User: An arginine on a helix of the target, an alphaproteobacterial MPN domain-containing protein, sits among acidic and nonpolar side chains of a nanobody. Both chains are numbered sequentially.
Target: MKIEVSSNVVSMLLGEAQAAYPSECCGILLGTGARIVEARAARNVHDAPEQHFEIDPQALVDAHRAARQGGLQVLGYYHSHPNGLARPSSTDRAQAARDGSVWAIITADRITLWRSGDAGFEALPYEVAPR
Starting nanobody: EVQLVESGGGTVQPGGSLRLSCEVSGTGFSIIGMGWDRQAPGKQRELVATILASGDTTYADSVKGRFAISRDKDKNTVYLEMNNLKPEDTAVYYCDVLVRFRGKSLPDLSWGQGTQVTVSS

Folding the sequences together gives this model.
Amino acid sequence: MKIEVSSNVVSMLLGEAQAAYPSECCGILLGTGARIVEARAARNVHDAPEQHFEIDPQALVDAHRAARQGGLQVLGYYHSHPNGLARPSSTDRAQAARDGSVWAIITADRITLWRSGDAGFEALPYEVAPR
Amino acid sequence: EVQLVESGGGTVQPGGSLRLSCEVSGTGFSIIGMGWDRQAPGKQRELVATILASGDTTYADSVKGRFAISRDKDKNTVYLEMNNLKPEDTAVYYCDVLVRFRGKSLPDLSWGQGTQVTVSS
């Protein structure tokens, strides 16, 4: 059960995290099955964006409706940690839906993936695919 | 748990009007956005209209100026006012709601069983 992430997604996520610093960037991971092929940036609408994130509700509605209409599926979400913590924070763990979604955490120089399951966040190995 | 009940469908002549409603019931969640999709026989489901918790609305180009979406925040009910109906508006109309459950950060999408709208002479 290995996740693949397209190389252009990796580049996009690292760039978004750098551009948003010192704020958290956030957005939506899209793809099919176990392949993340697109990341869709969203505004962080949280009133304290340097420590928290909230994905713009319009982006959430658009992505979920597009998936229902046959588009790329919503596989999960991402946000950056400007403080450099390459794993879910205590706040992330408290707020996680236990829905099996993938969460990408971006720091300045790396991306870690996590599955939000019944036991909380579990580290999720992944491979970077060409494209 | 989220329950959605659509009502207000029916048969009208071209140029007629209908008002759809969708009551969202349940506890333990807040509504991020609500909307309407439709699906004609043999066609893909398409977006009709969306209203966010902020009150911001969006519409498909094919219905702009004829349809209006609105929400009663106190009752968690969304409405679709459909005016100047055309035969091409014939479809099953589905309401949907994107909710955030208490204690969860990520939303969940639910939709109803649908209500038939038929525009024919």

Advisor: That is the target's R65. Every structure and binding outcome here is a prediction, with no measured affinity behind it.

User: The binder's D96, in CDR3, forms a salt bridge with it. Where does D96I land relative to the starting baseline?

Advisor: Below it in predicted binding, with no reliable pose. Isoleucine probably leaves the arginine short of a charge partner.

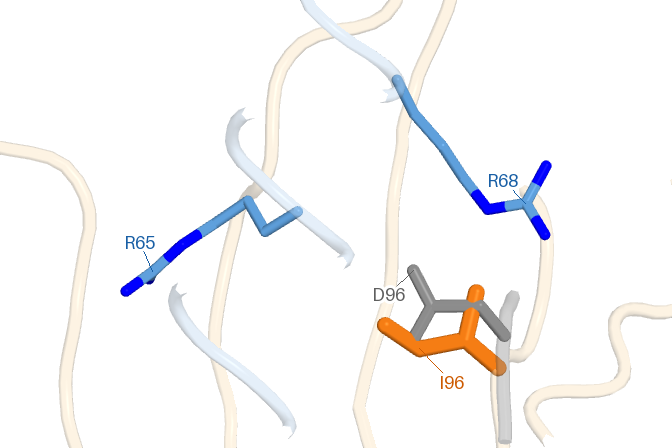
D96I beside target R65 and R68, with the old side chain gray, the new orange and target residues blue. Here and below, any dashes link polar atoms that lie close in one sampled model; the text goes by what most predictions agree on, which may be fewer bonds.

User: L52, in CDR2, grazes target P57, Q58 and V61. Which way does L52T shift affinity?

Advisor: Downward, by prediction, and the placement becomes uncertain. Shorter, more polar threonine may cover this largely nonpolar patch poorly.

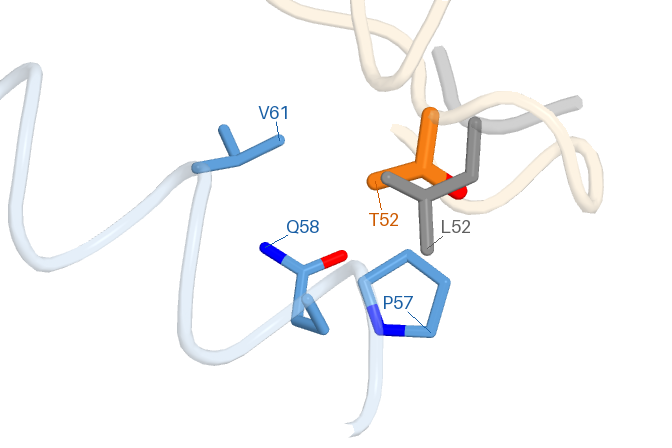
L52T near target P57, Q58 and V61.

User: G35, in CDR1, just brushes target R65. Is G35E likely to hurt?

Advisor: Yes, it likely does, and no convincing complex emerges. Despite the nearby positive charge, glutamate may be too long for the space.

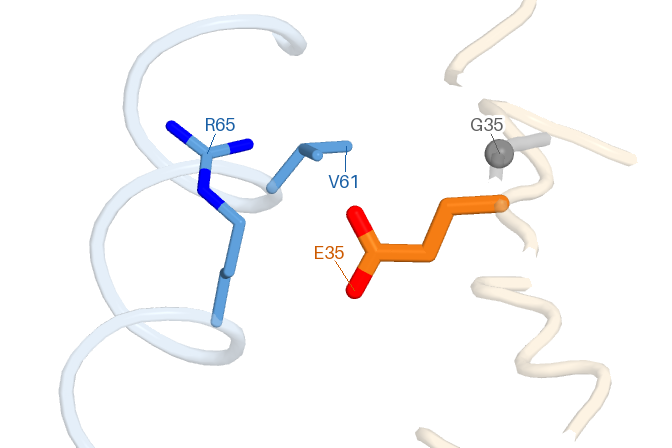
G35E near target V61 and R65.

User: L106, in CDR3, rests against target Y77 and W103. Does L106D outperform the baseline?

Advisor: Yes, it is predicted to, and becomes the baseline. Aspartate contacts target Y77, A97 and D99 and hydrogen-bonds to S101, while binder K104 loses an unfavorable approach to target R98. Those changes may outweigh the like charge of D99.

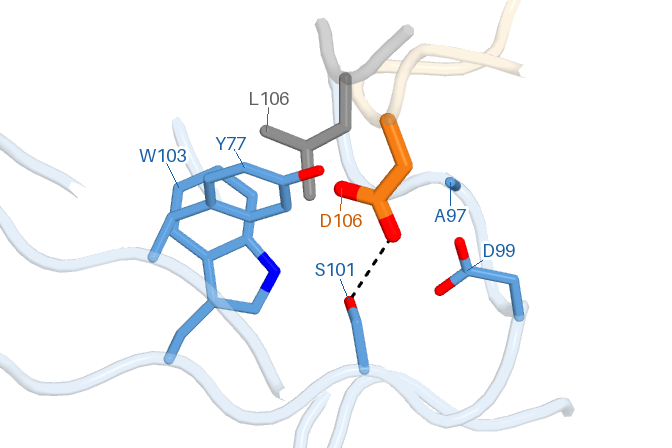
L106D among target Y77, A97, D99, S101 and W103.

User: D96 pairs with target R65, while S105, in CDR3, hydrogen-bonds to the backbone of target Q95 and touches W103. Would swapping in D96L with S105N improve our hit?

Advisor: No, it is a large predicted setback, without a dependable pose. Losing the salt bridge is a plausible cause, but this variant cannot separate the substitutions.

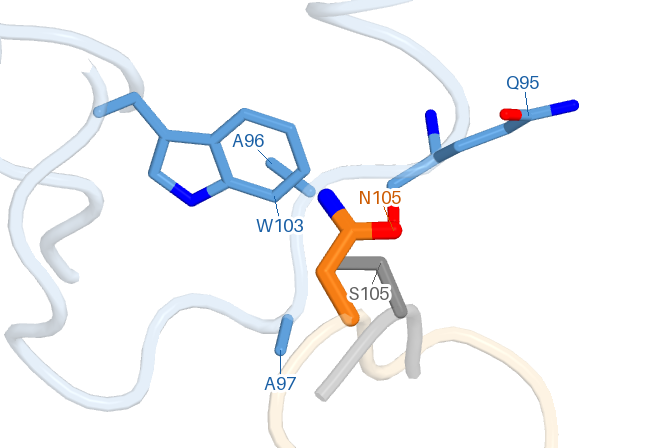
S105N laid onto the earlier design's pose, with target Q95, A96, A97 and W103.

User: Is S105T, altering that same contact with target Q95, a poorer binder?

Advisor: No, an equivalent one in the model, so serine stays. Threonine lies against target Q95 and W103 without the hydrogen bonds, and its extra packing may compensate.

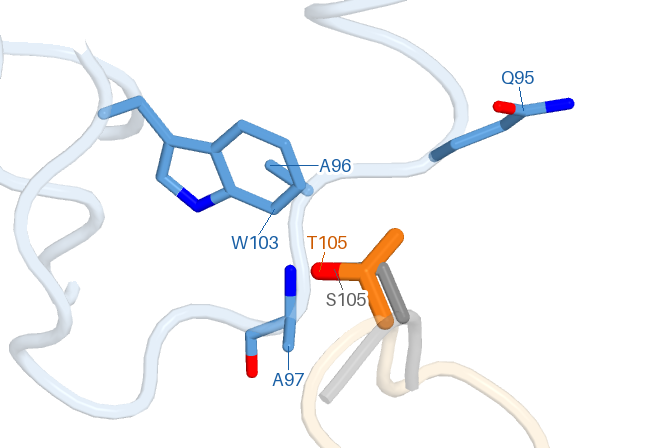
S105T with target Q95, A96, A97 and W103.

User: G33, in CDR1, only skims target V61. Where does G33A land?

Advisor: Far below the baseline in predicted binding, with no trustworthy pose. So light a contact doesn't explain that; perhaps the loop needs glycine's backbone freedom.

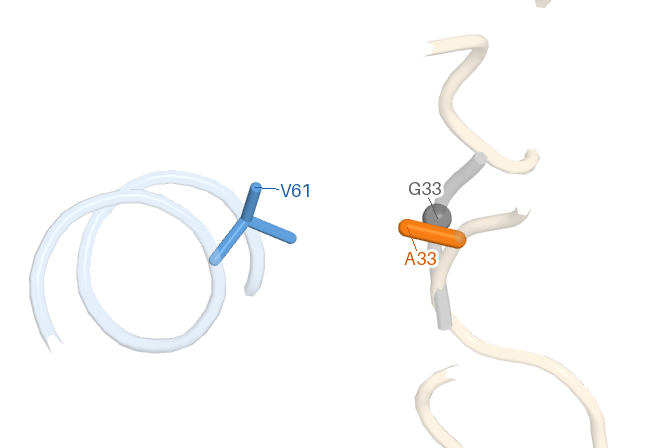
G33A near target V61.

User: K104, in CDR3, leans on target A97. Which way does K104R move affinity?

Advisor: Neither way, as computed, so lysine stays. Arginine keeps the charge and the contact, and a new hydrogen bond from binder D106 to target Y77 brings no evident gain.

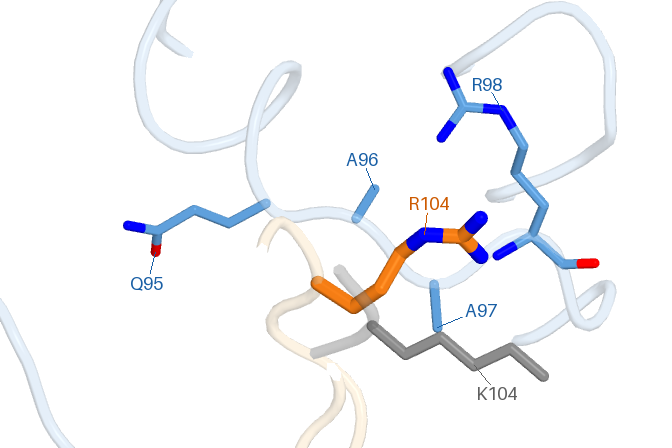
K104R with target Q95, A96, A97 and R98.

User: G35 brushes target R65, and D106 bonds to target S101 beside the acidic D99. Is G35P with D106R likely to hurt?

Advisor: No, the pair is predicted to help, and both carry forward. Proline nestles against target V61 and R65. Arginine touches target D99, bonds to it through the binder's backbone, and also bonds to target V74's backbone. Binder W36 and T50 lose hydrogen bonds to target R65. Better packing or relief of charge repulsion could be responsible, but neither substitution is isolated.

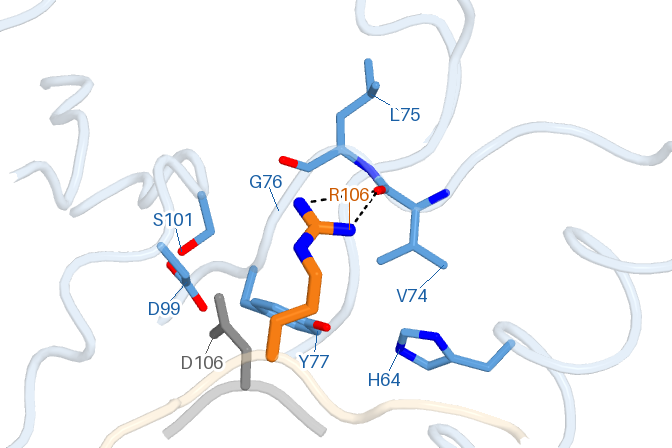
D106R among target H64, V74, L75, G76, Y77, D99 and S101.

User: L52 now sits against target P57 and Q58. Does L52D outperform the baseline?

Advisor: No, it is predicted to underperform badly, and its pose is unresolved. As with threonine, a polar group seems a poor replacement for leucine's hydrocarbon surface.

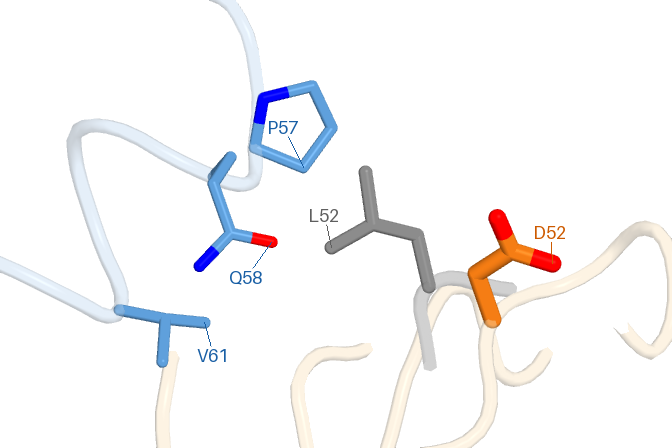
L52D near target P57, Q58 and V61.

User: P35 fits against target V61 and R65. Would P35F improve our hit?

Advisor: No, the model shows a major setback. Phenylalanine touches the same residues, while binder R106 loses its bond to target V74. Taken with glutamate, this suggests little room at position 35.

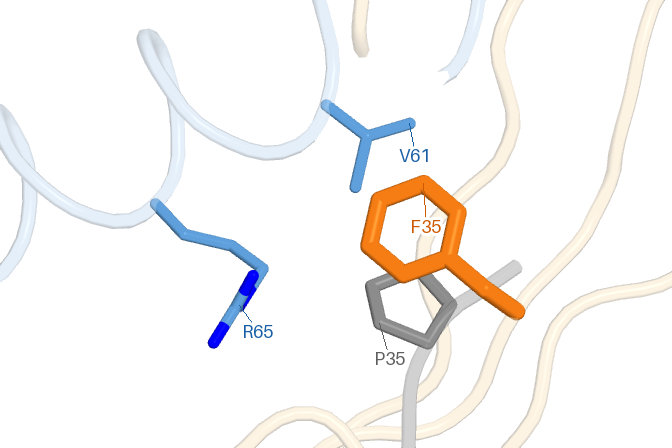
P35F against target V61 and R65.

User: P107, in CDR3, contacts target L60 and H64. Is P107Y a poorer binder?

Advisor: No, it is predicted to be far better, and becomes the baseline. Tyrosine packs against target L60 and Y77. Binder R100 and S105 gain hydrogen bonds to target Q95, although R106 releases target V74. The ring probably fills a nonpolar space and lets the loop settle.

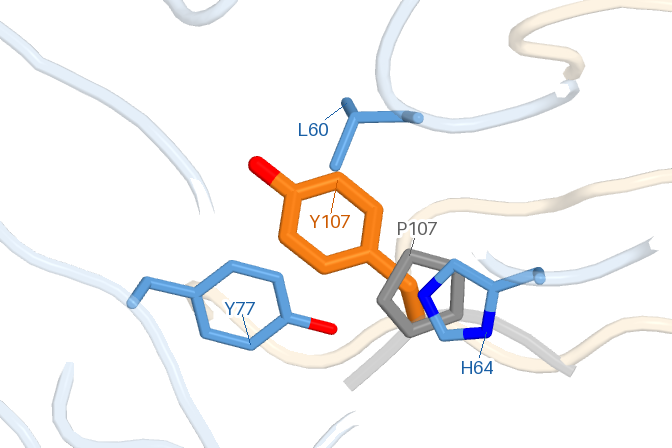
P107Y with target L60, H64 and Y77.

User: L109, in CDR3, lies along target H64, R65 and R68. Where does L109W land?

Advisor: On par in predicted binding, so leucine stays. Tryptophan also reaches target V61, but binder P35 loses touch with target R65, perhaps an even trade.

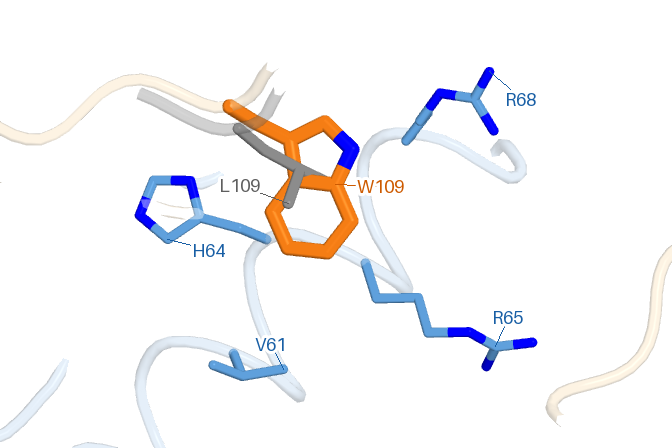
L109W along target V61, H64, R65 and R68.

User: L98, in CDR3, meets target L60, V61 and H64. Which way does L98I shift affinity?

Advisor: Sharply downward, by prediction. Isoleucine retains only target V61, and binder L109 slips off target R65. Branching nearer the backbone apparently spoils the fit.

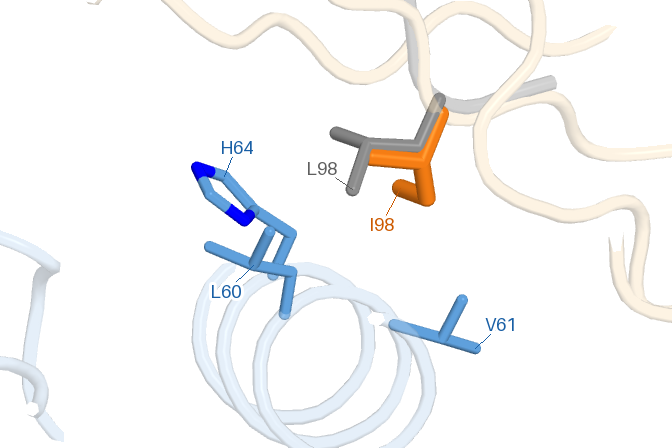
L98I with target L60, V61 and H64.

User: S105 hydrogen-bonds to target Q95 and touches W103. Is S105N alone likely to hurt?

Advisor: No, it is expected to help, and is kept. Asparagine makes the same contacts, so they don't explain the gain. This points to D96L as the earlier pair's problem, though the baseline has since changed.

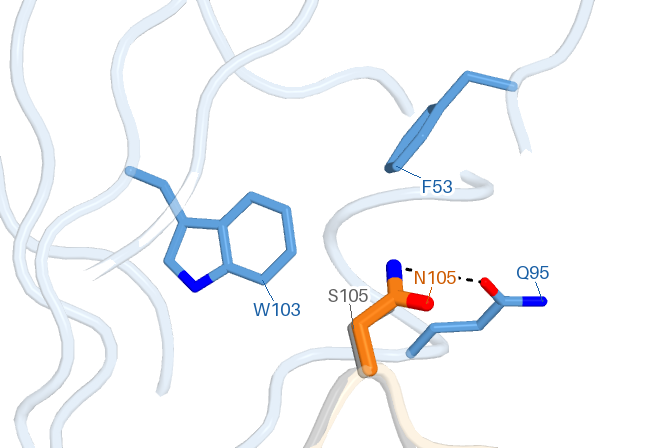
S105N with target F53, Q95 and W103.

User: K104 now lies near the like-charged target R98. Does K104Y outperform the baseline?

Advisor: No, they are predicted to perform alike, so lysine stays. Tyrosine removes the repulsion but only grazes target Q95, A96 and R98, suggesting a peripheral position.

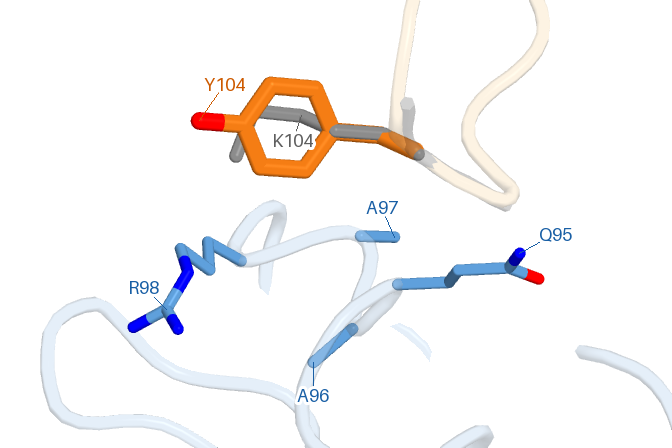
K104Y near target Q95, A96, A97 and R98.

User: Which design is best overall?

Advisor: The one carrying G35P, S105N, L106R and P107Y. It is predicted to bind far better than the start, with a confidently modelled interface.
Final nanobody: EVQLVESGGGTVQPGGSLRLSCEVSGTGFSIIGMPWDRQAPGKQRELVATILASGDTTYADSVKGRFAISRDKDKNTVYLEMNNLKPEDTAVYYCDVLVRFRGKNRYDLSWGQGTQVTVSS

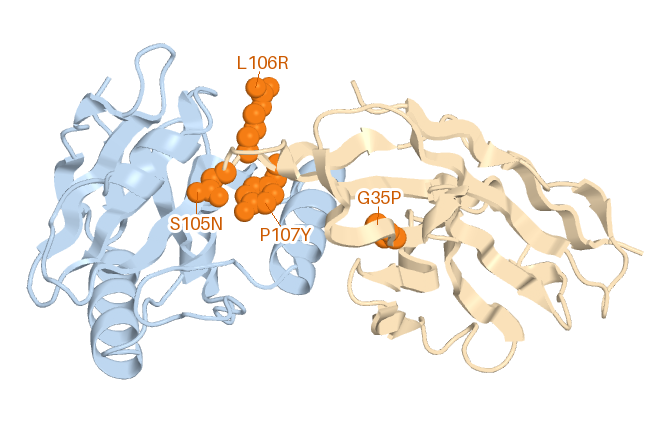
The final complex, target pale blue and binder pale orange, with side chains differing from the start as orange spheres.

User: What does this target want from a binder?

Advisor: The predictions favor acidic partners for target R65 and R68, supplied by binder D37 and D96, the latter finally pairing with R68. They favor closely fitted nonpolar side chains along the same helix: leucine at binder positions 52 and 98, glycine at 33 and compact proline at 35, though proline is tested only alongside D106R.

In CDR3, they favor tyrosine at 107 against target L60 and Y77, and asparagine at 105 bonding to target Q95. Position 106 accommodates polar residues of either charge, while 104 and 109 tolerate larger side chains without gain. They disfavor nonpolar replacements for D96, small polar residues at 52, alanine at 33, long or bulky residues at 35, and isoleucine at 98.